Biochemist: The target is the Vav-3 protein: GSSGSSGMEPWKQCAQWLIHCKVLPTNHRVTWDSAQVFDLAQTLRDGVLLCQLLNNLRAHSINLKEINLRPQMSQFLCLKNIRTFLTACCETFGMRKSELFEAFDLFDVRDFGKVIETLSRLSRTPIALATGIRPFPSGPSSG

The starting design is a 70-residue minibinder: VDELEEIFEEYFDYYMEKYYRKNLSEDELLREFLKRLNIKDPTPEVRALFERYFRYYERRRRRLERQFSQ

The two are predicted to dock like this:
């Protein structure tokens, strides 16, 4: 209705982008009418899906043998997975550290908006764009 | 208690997400956890452990609600 298009909330756009990247199934609980942003935060919390995301965008970005696929056994393993993702964002995808969230922004939900902004920026890296998957916006500055 | 703490570290959030949308009280959630773990009479130590993990879960949820609230 307004002069701009009616847009989906950024966290929902993030979830749809993750589905398009084949990280989440199309019927994942984050797509349900009852879903809340906390559902997405919990889905990403152990870092496993974030590491898989990078491999879906470019094969072999993360050595999956070096991450714990069931890290719920410890905070240390979850943080290690998250930090492995963040390192690869810099080293392989060319992102700057200032563009990245910090591990506790996700793990303790200290700034989940920054997590979404990081993923939005990742979706616009040359490597991600080369997949042909449409990036998603996260905030005013990303336009 | 050490074994239970490892189970909570591994599965607490999973169980909370299973029951959270049912709008159960903290006591009702405790009873569901005890039933699932086959614990009939929890010690005060077990209750304190549950309360610690529940408060951490609720704190994270409240933080997010404040970040995305208008």
């Amino acid at each position: 209705g307004s002069s701009g298009s009616s847009g989906m909330e950024p966290w929902k756009q993030c979830a749809q982008w993750l589905i398009h990247c084949k990280v989440l199934p199309t019927n994942h609980r984050v797509t349900w009418d009852s879903a809340q942003v906390f559902d997405l935060a919990q889905t990403l919390r152990d870092g496993v899906l974030l590491c898989q995301l990078l491999n879906n965008l470019r094969a072999h970005s993360i050595n999956l043998k070096e991450i714990n696929l069931r890290p719920q056994m410890s905070q240390f393993l979850c943080l290690k997975n998250i930090r492995t993702f963040l390192t690869a964002c810099c080293e392989t995808f060319g992102m700057r550290k200032s563009e990245l969230f910090e591990a506790f922004d996700l793990f303790d939900v200290r700034d989940f908006g920054k997590v979404i902004e990081t993923l939005s920026r990742l979706s616009r890296t040359p490597i991600a764009l080369a997949t042909g998957i449409r990036p998603f916006p996260s905030g005013p500055s990303s336009g | 208690v050490d074994e239970l703490e490892e189970i909570f570290e591994e599965y607490f959030d999973y169980y909370m997400e299973k029951y959270y949308r049912k709008n159960l009280s903290e006591d009702e959630l405790l009873r569901e956890f005890l039933k699932r773990l086959n614990i009939k009479d929890p010690t005060p130590e077990v209750r304190a452990l549950f309360e610690r993990y529940f408060r951490y879960y609720e704190r994270r949820r409240r933080r997010l609600e404040r970040q995305f609230s208008q």

Where do they meet?

Structural biologist: Every structure and outcome here is computed, not measured. Binder helix 3 lies along the target's hydrophobic Val37, Phe38, Val109 and Phe112. Helix 1 faces target Arg29, Gln42, Arg45, Gln72 and Met73.

Biochemist: True or false: with p.Leu64Ala, in helix 3, the binder holds the target less tightly.

Structural biologist: False; it is predicted to bind more tightly. Leu64 touches target Val37, Phe38, Val109 and Phe112, while alanine touches only Phe38. Binder Phe68 also trades target Ile116 for Gly113. Perhaps a small side chain lets the helix seat better. Ala64 is kept.

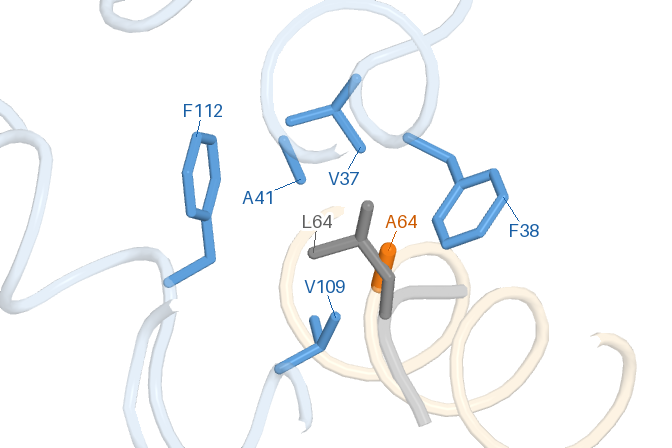
Binder p.Leu64Ala, old side chain gray and new orange, with target Val37, Phe38, Val109 and Phe112 in blue. Only one of the repeated predictions is pictured each time, with dashes for its possible hydrogen bonds; a bond that most other predictions lack is treated as absent in the text.

Biochemist: Say what p.Arg21Ala, in a loop, and p.Phe68Met, in helix 3, do to the interaction.

Structural biologist: They loosen it greatly in the prediction, leaving no reliable pose. Arg21 only grazes target Ser34, whereas Phe68 rests against target Trp11, Val37, Phe112 and Gly113. Losing that ring is a plausible cause, though the mutations come together.

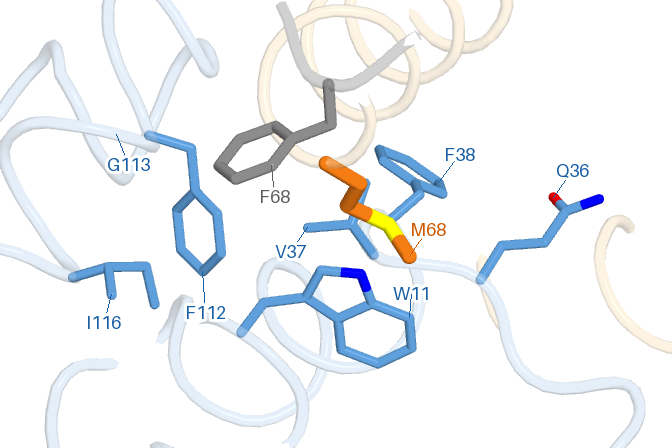
p.Phe68Met, overlaid on the earlier pose, near target Trp11, Val37 and Phe112.

Biochemist: Do p.Tyr56Trp and p.Gln67Glu, both in helix 3, make the association less stable?

Structural biologist: Yes, modelled stability falls. Trp56 keeps tyrosine's hydrogen bond to target Asp108, loses the one to Arg45 and meets Phe107. Gln67 bonds to the target backbone at Val109, Arg110 and Phe112; glutamate bonds at Phe112 and Gly113, and brings negative charge near Asp111, which may repel it.

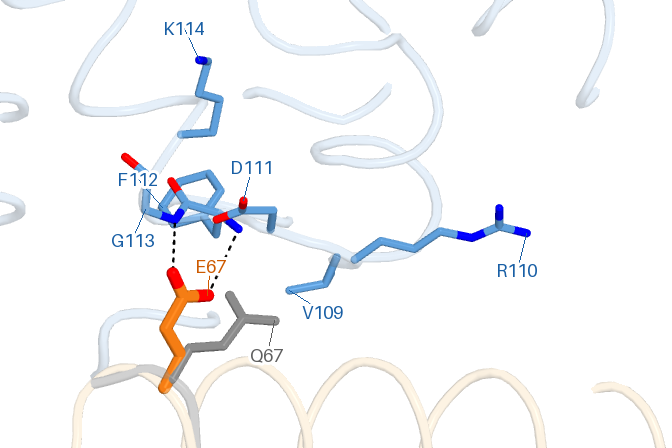
p.Gln67Glu beside target Val109, Arg110, Asp111 and Phe112.

Biochemist: True or false: p.Tyr56Glu with p.Ala64Trp binds less tightly than the best design so far.

Structural biologist: True, predicted binding is far weaker, and the binder cannot be placed with confidence. Glutamate could repel target Asp108, tyrosine's former partner, while tryptophan could crowd target Phe38 where alanine fits.

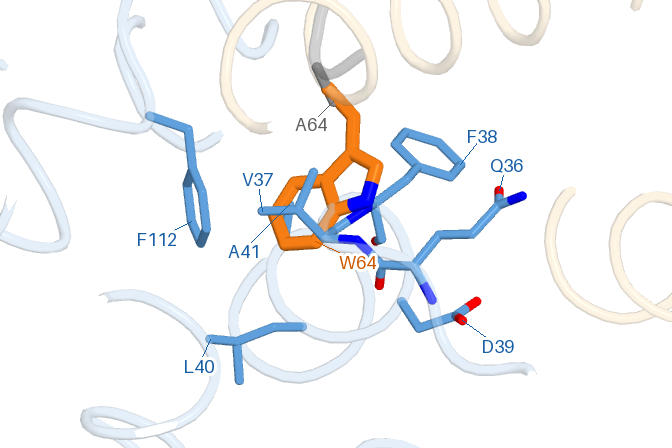
p.Ala64Trp, overlaid on the earlier pose, near target Val37 and Phe38.

Biochemist: What does p.Tyr57Phe, in helix 3, do to the interaction?

Structural biologist: Nothing notable; it is predicted to hold. Either ring lies against target Phe38, so the hydroxyl seems dispensable, although binder Arg61 loses its hydrogen bond to target Gln36. Tyr57 stays.

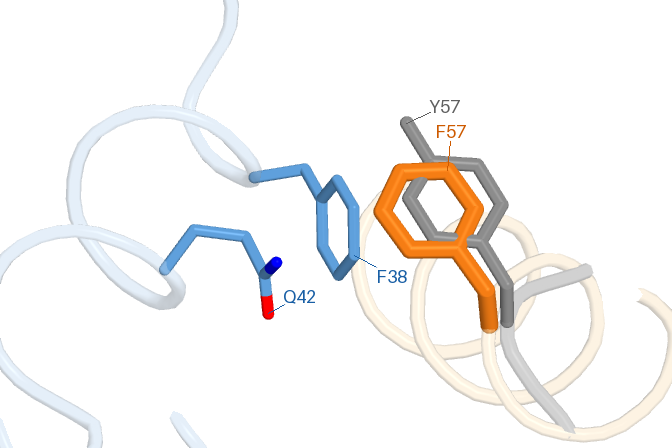
p.Tyr57Phe with target Phe38 and Gln42.

Biochemist: Do p.Glu9Arg and p.Glu17Arg, in helix 1, destabilize the association?

Structural biologist: Yes, the computed association is less stable. Glu9 leans on target Met73, which arginine merely brushes. Arg17 gives up glutamate's salt bridge to target Arg29 for a backbone hydrogen bond and contact with Gln42. The pose shifts too, so the charge reversals may suit this face poorly.

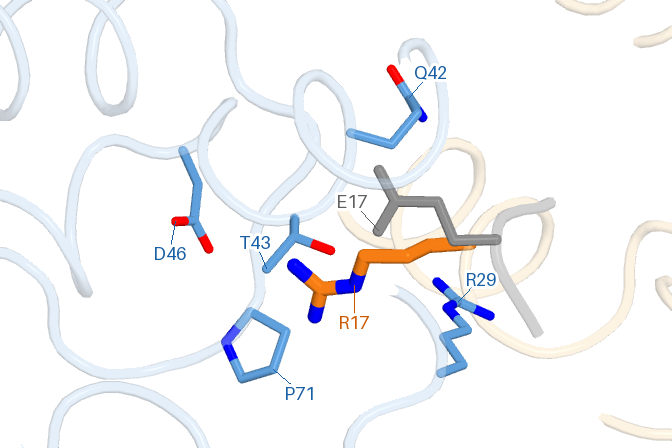
p.Glu17Arg near target Arg29 and Gln42, with the old binder overlaid on the new pose.

Biochemist: True or false: p.Glu10Gln, in helix 1, weakens binding.

Structural biologist: False; predicted binding is roughly equal. The neutral amide touches target Gln72 instead of Met73, suggesting that the charge matters little here. Glu10 stays.

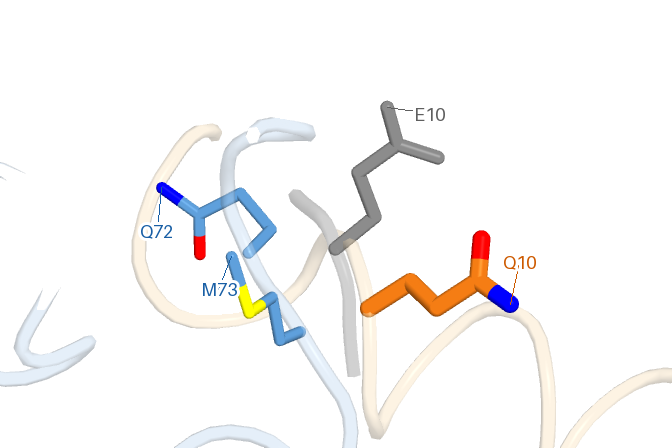
p.Glu10Gln with target Gln72 and Met73.

Biochemist: Say what p.Tyr56Phe and p.Arg60Tyr, in helix 3, do.

Structural biologist: They sharply loosen the predicted interaction, and no dependable pose emerges. Phenylalanine lacks the hydroxyl for Tyr56's bonds to target Arg45 and Asp108. Arg60 bonds to target Gln42 and lies along Phe38, Arg45, Asp108 and Val109, a path a rigid ring may not follow.

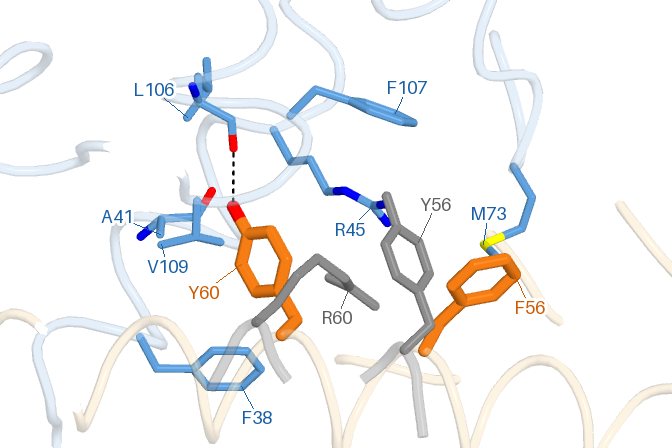
p.Arg60Tyr and p.Tyr56Phe among target Phe38, Arg45, Phe107 and Val109.

Biochemist: Does p.Tyr57Phe with p.Phe68Leu make the association less stable?

Structural biologist: Yes, by prediction. Position 57 still meets target Phe38, but Leu68 reaches only Val37 and Phe112, losing Trp11 and Gly113. Since p.Tyr57Phe alone is neutral, the smaller leucine is probably responsible.

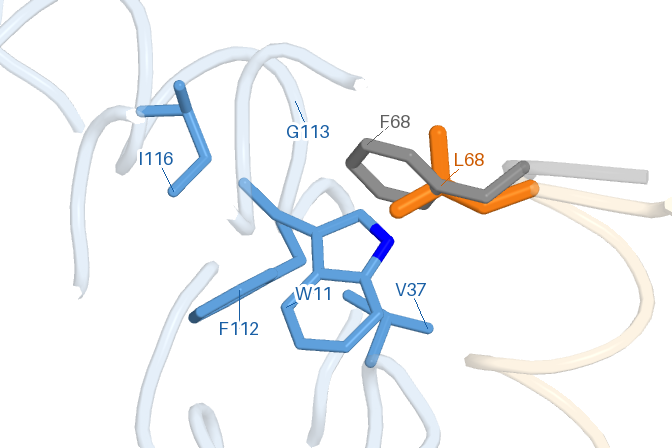
p.Phe68Leu with target Trp11, Val37 and Phe112.

Biochemist: True or false: the p.Phe68Tyr variant binds less tightly.

Structural biologist: True, its expected affinity is lower. Both rings touch target Trp11, Val37, Phe112 and Gly113, so the contacts don't explain it. A hydroxyl may be costly in this nonpolar patch.

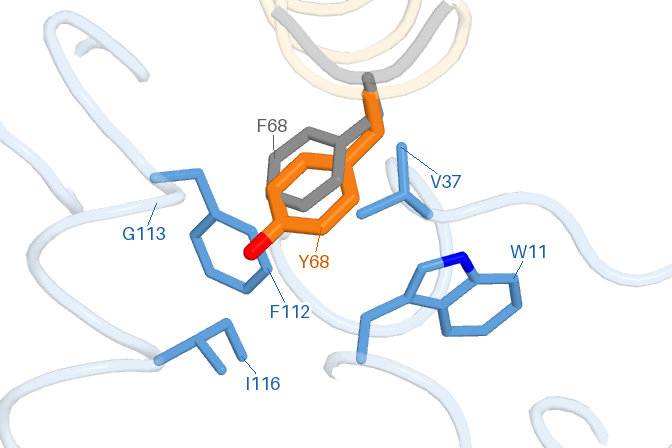
p.Phe68Tyr with target Trp11, Val37 and Phe112.

Biochemist: What do p.Tyr56Trp and p.Arg61Tyr, in helix 3, do together?

Structural biologist: They tighten the modelled interaction. Trp56 loses tyrosine's hydrogen bond to target Arg45 but keeps the one to Asp108, and spreads over Arg45, Met73 and Phe107. Tyr61 preserves arginine's bond to target Gln36 and contact with Phe38, while adding packing against Gln36. Broader aromatic surfaces may help, but neither mutation earns sole credit, and Trp56 also appears in an earlier losing pair. Both are kept.

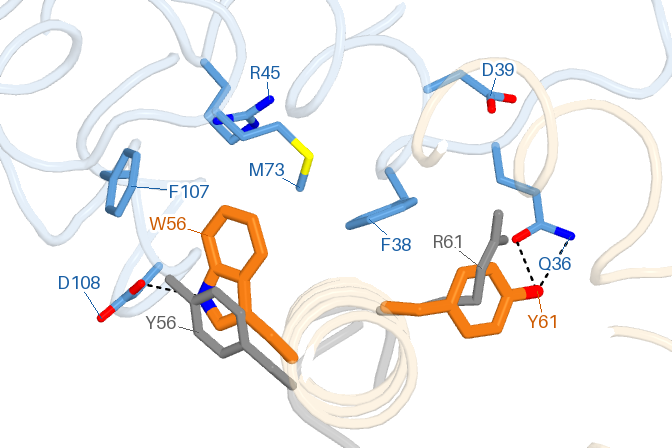
p.Tyr56Trp and p.Arg61Tyr with target Gln36, Phe38, Met73, Phe107 and Asp108.

Biochemist: Does p.Glu9Leu make that association less stable?

Structural biologist: No, predicted stability is about the same. Leucine rests on target Met73 as glutamate does, so hydrophobicity alone seems to add little. It is not carried forward.

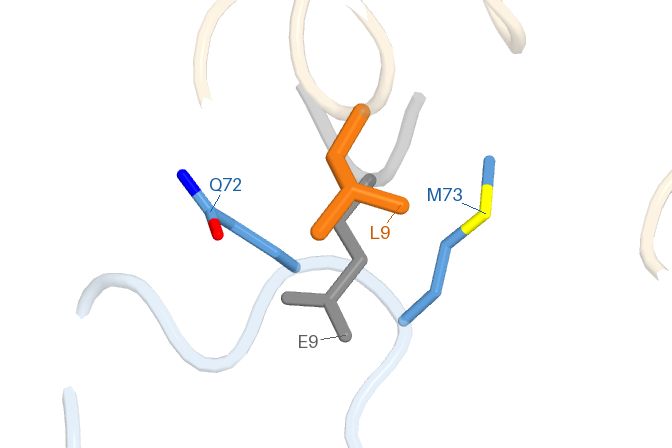
p.Glu9Leu with target Gln72 and Met73.

Biochemist: True or false: p.Phe12His, in helix 1, with p.Arg63Glu, in helix 3, weakens binding.

Structural biologist: True, predicted binding drops steeply, with no trustworthy pose. Phe12 only skims target Met73. Arg63 bonds to the backbone of target Asp108 and touches Val109, despite the positive Arg110 nearby. Glutamate cannot donate that hydrogen bond, and histidine is more polar than phenylalanine; either could matter.

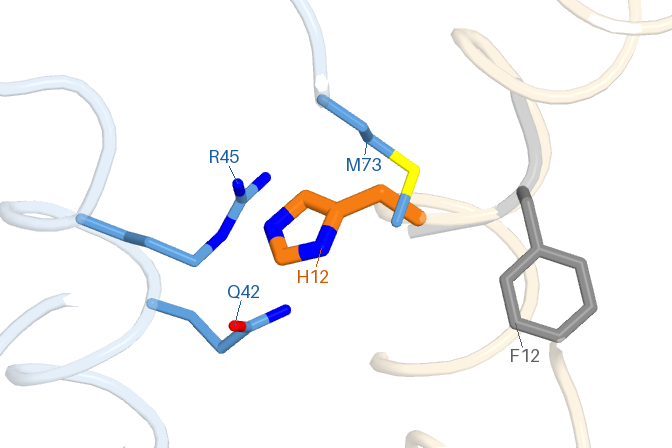
p.Phe12His, overlaid on the earlier pose, near target Gln42, Arg45 and Met73.

Biochemist: Say what p.Glu10Met and the loop mutation p.Lys22Ser do.

Structural biologist: Nothing notable; the computed interaction holds. Met10 still touches target Gln72 but gives up the salt bridge Glu10 now makes with target Arg70. Neither residue at 22 has a steady target contact. Neither mutation is kept.

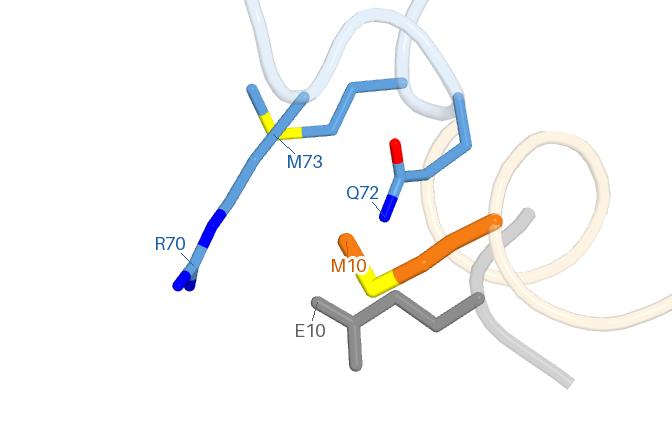
p.Glu10Met with target Arg70, Gln72 and Met73.

Biochemist: Does p.Val1Leu, at the binder's N-terminus, destabilize the association?

Structural biologist: Yes, modelled stability declines. Neither side chain steadily touches the target, so there is no direct explanation. Elsewhere, binder Tyr53 and Trp56 lose target Met73, and target Arg45 packs against binder Arg60 instead of Trp56.

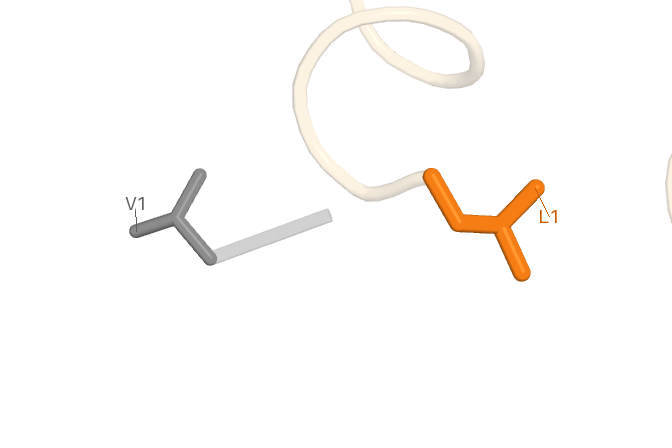
p.Val1Leu, with the old binder overlaid on the new pose and no target residue close enough to draw.

Biochemist: True or false: p.Asp13Thr, in helix 1, with p.Gln67Glu binds less tightly.

Structural biologist: True, far less tightly by prediction, and its placement is uncertain. Asp13 bonds to target Gln42, touches Met73 and forms a salt bridge with Arg45 that threonine cannot replace. Glu67 lacks glutamine's amide donor for the target backbone. Both losses may contribute.

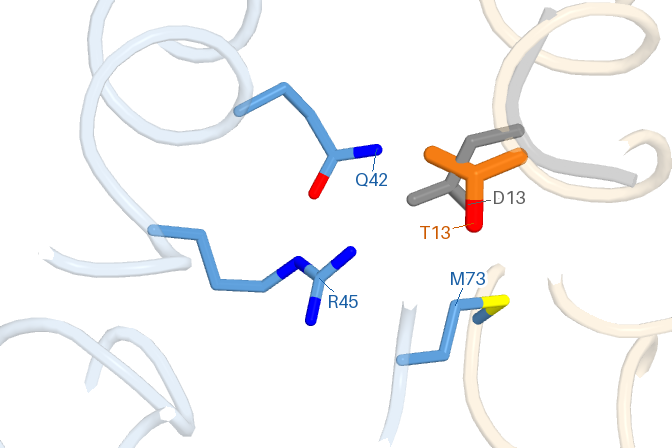
p.Asp13Thr, overlaid on the earlier pose, near target Gln42, Arg45 and Met73.

Biochemist: What do p.Glu9Met and p.Glu17Asp do to the interaction?

Structural biologist: They are predicted to tighten it. Met9 maintains contact with target Met73. The shorter Asp17 keeps the salt bridge to target Arg29 and adds a hydrogen bond to Gln42, while binder Arg21 gains one to target Gln36. That richer network may explain the gain, though this round isolates neither mutation. Both are kept.

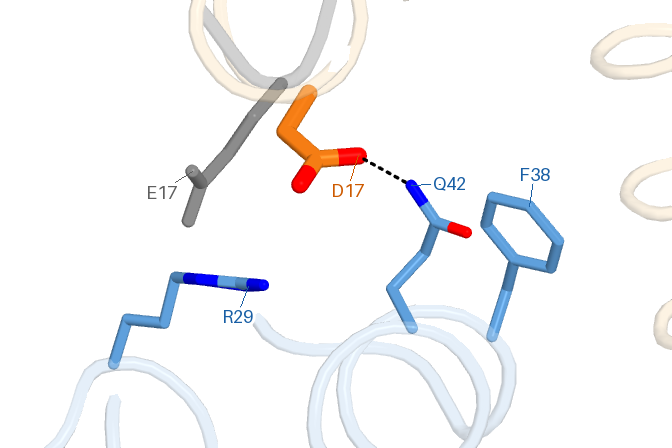
p.Glu17Asp with target Arg29, Phe38 and Gln42.

Biochemist: Do p.Phe12Gln and p.Arg60Gln make the association less stable?

Structural biologist: Yes, much less stable as computed. Gln12 loses phenylalanine's packing against target Met73 and hardly reaches Gln42. Gln60 still touches target Phe38, Asp108 and Val109 but lacks arginine's bond to Gln42. Binder Asp13 also loses its bonds to target Gln42 and Arg45, suggesting these polar contacts depend on their neighbours.

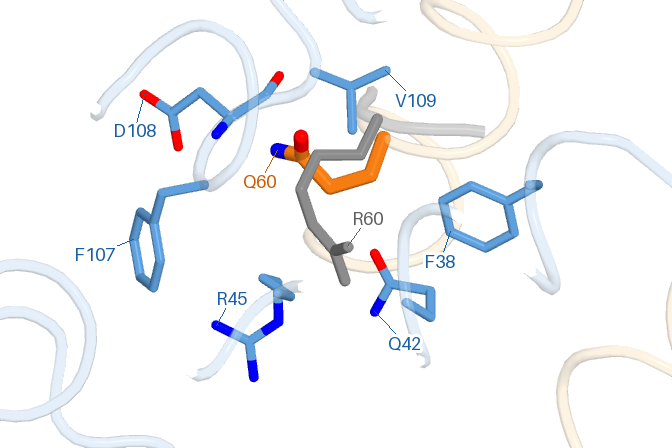
p.Arg60Gln with target Phe38, Gln42, Arg45 and Asp108.

Biochemist: True or false: p.Met9Leu with p.Arg21Lys binds less tightly than the best design so far.

Structural biologist: True, predicted binding weakens. Leu9 still meets target Met73. Arg21 bonds to target Gln36 and forms a salt bridge with Asp39, whereas lysine makes no steady contact. Charge alone may not replace the branched guanidinium group, though Leu9 could share the blame.

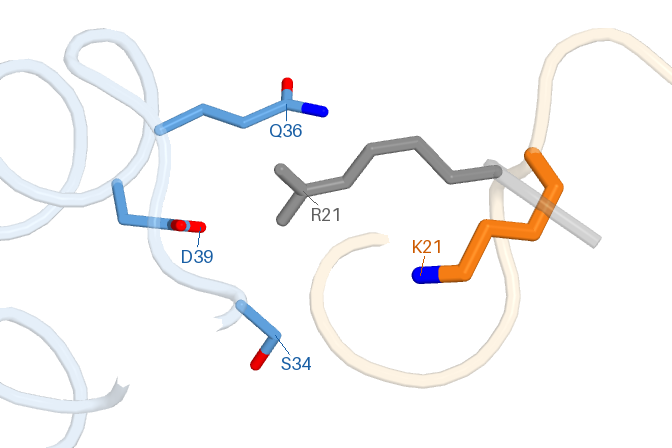
p.Arg21Lys with target Ser34, Gln36 and Asp39.

Biochemist: Which design is best overall?

Structural biologist: The one carrying p.Glu9Met, p.Glu17Asp, p.Tyr56Trp, p.Arg61Tyr and p.Leu64Ala. It is predicted to bind far better than the start, with a confidently modelled interface: VDELEEIFMEYFDYYMDKYYRKNLSEDELLREFLKRLNIKDPTPEVRALFERYFRWYERRYRRAERQFSQ

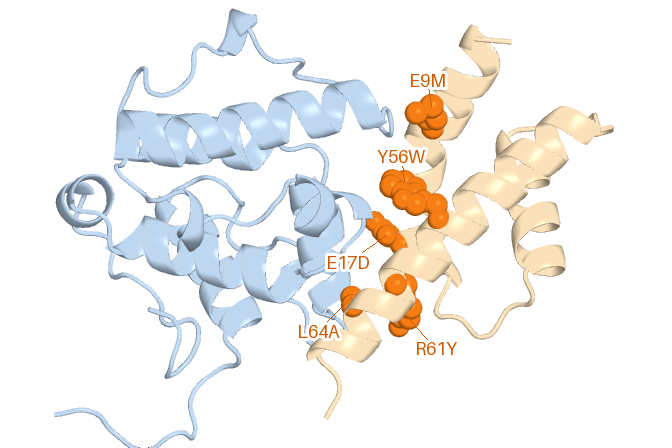
The final complex, target pale blue and binder pale orange, with side chains that differ from the start as orange spheres.

Biochemist: So what does this target want from a binder?

Structural biologist: On helix 3, the predictions favor small Ala64 and aromatic rings at 57 and 61 around target Phe38, Trp56 against target Met73 and Phe107, and Phe68 against target Val37 and Phe112. They also favor hydrogen-bond donors: Arg60 for target Gln42, and Arg63 and Gln67 for the target's loop backbone.

On helix 1 and its loop, they favor acidic Asp13 and Asp17 facing target Arg45 and Arg29, Met9 and Phe12 on target Met73, and Arg21 reaching target Gln36 and Asp39. Binder position 10 is tolerant.

They disfavor tyrosine or leucine at 68 and, for unclear reasons, leucine at 1. Less certainly, because the evidence comes from paired mutations, they argue against tryptophan at 64, acids at 56, 63 or 67, arginines at 9 and 17, and replacing Phe12 or Arg60.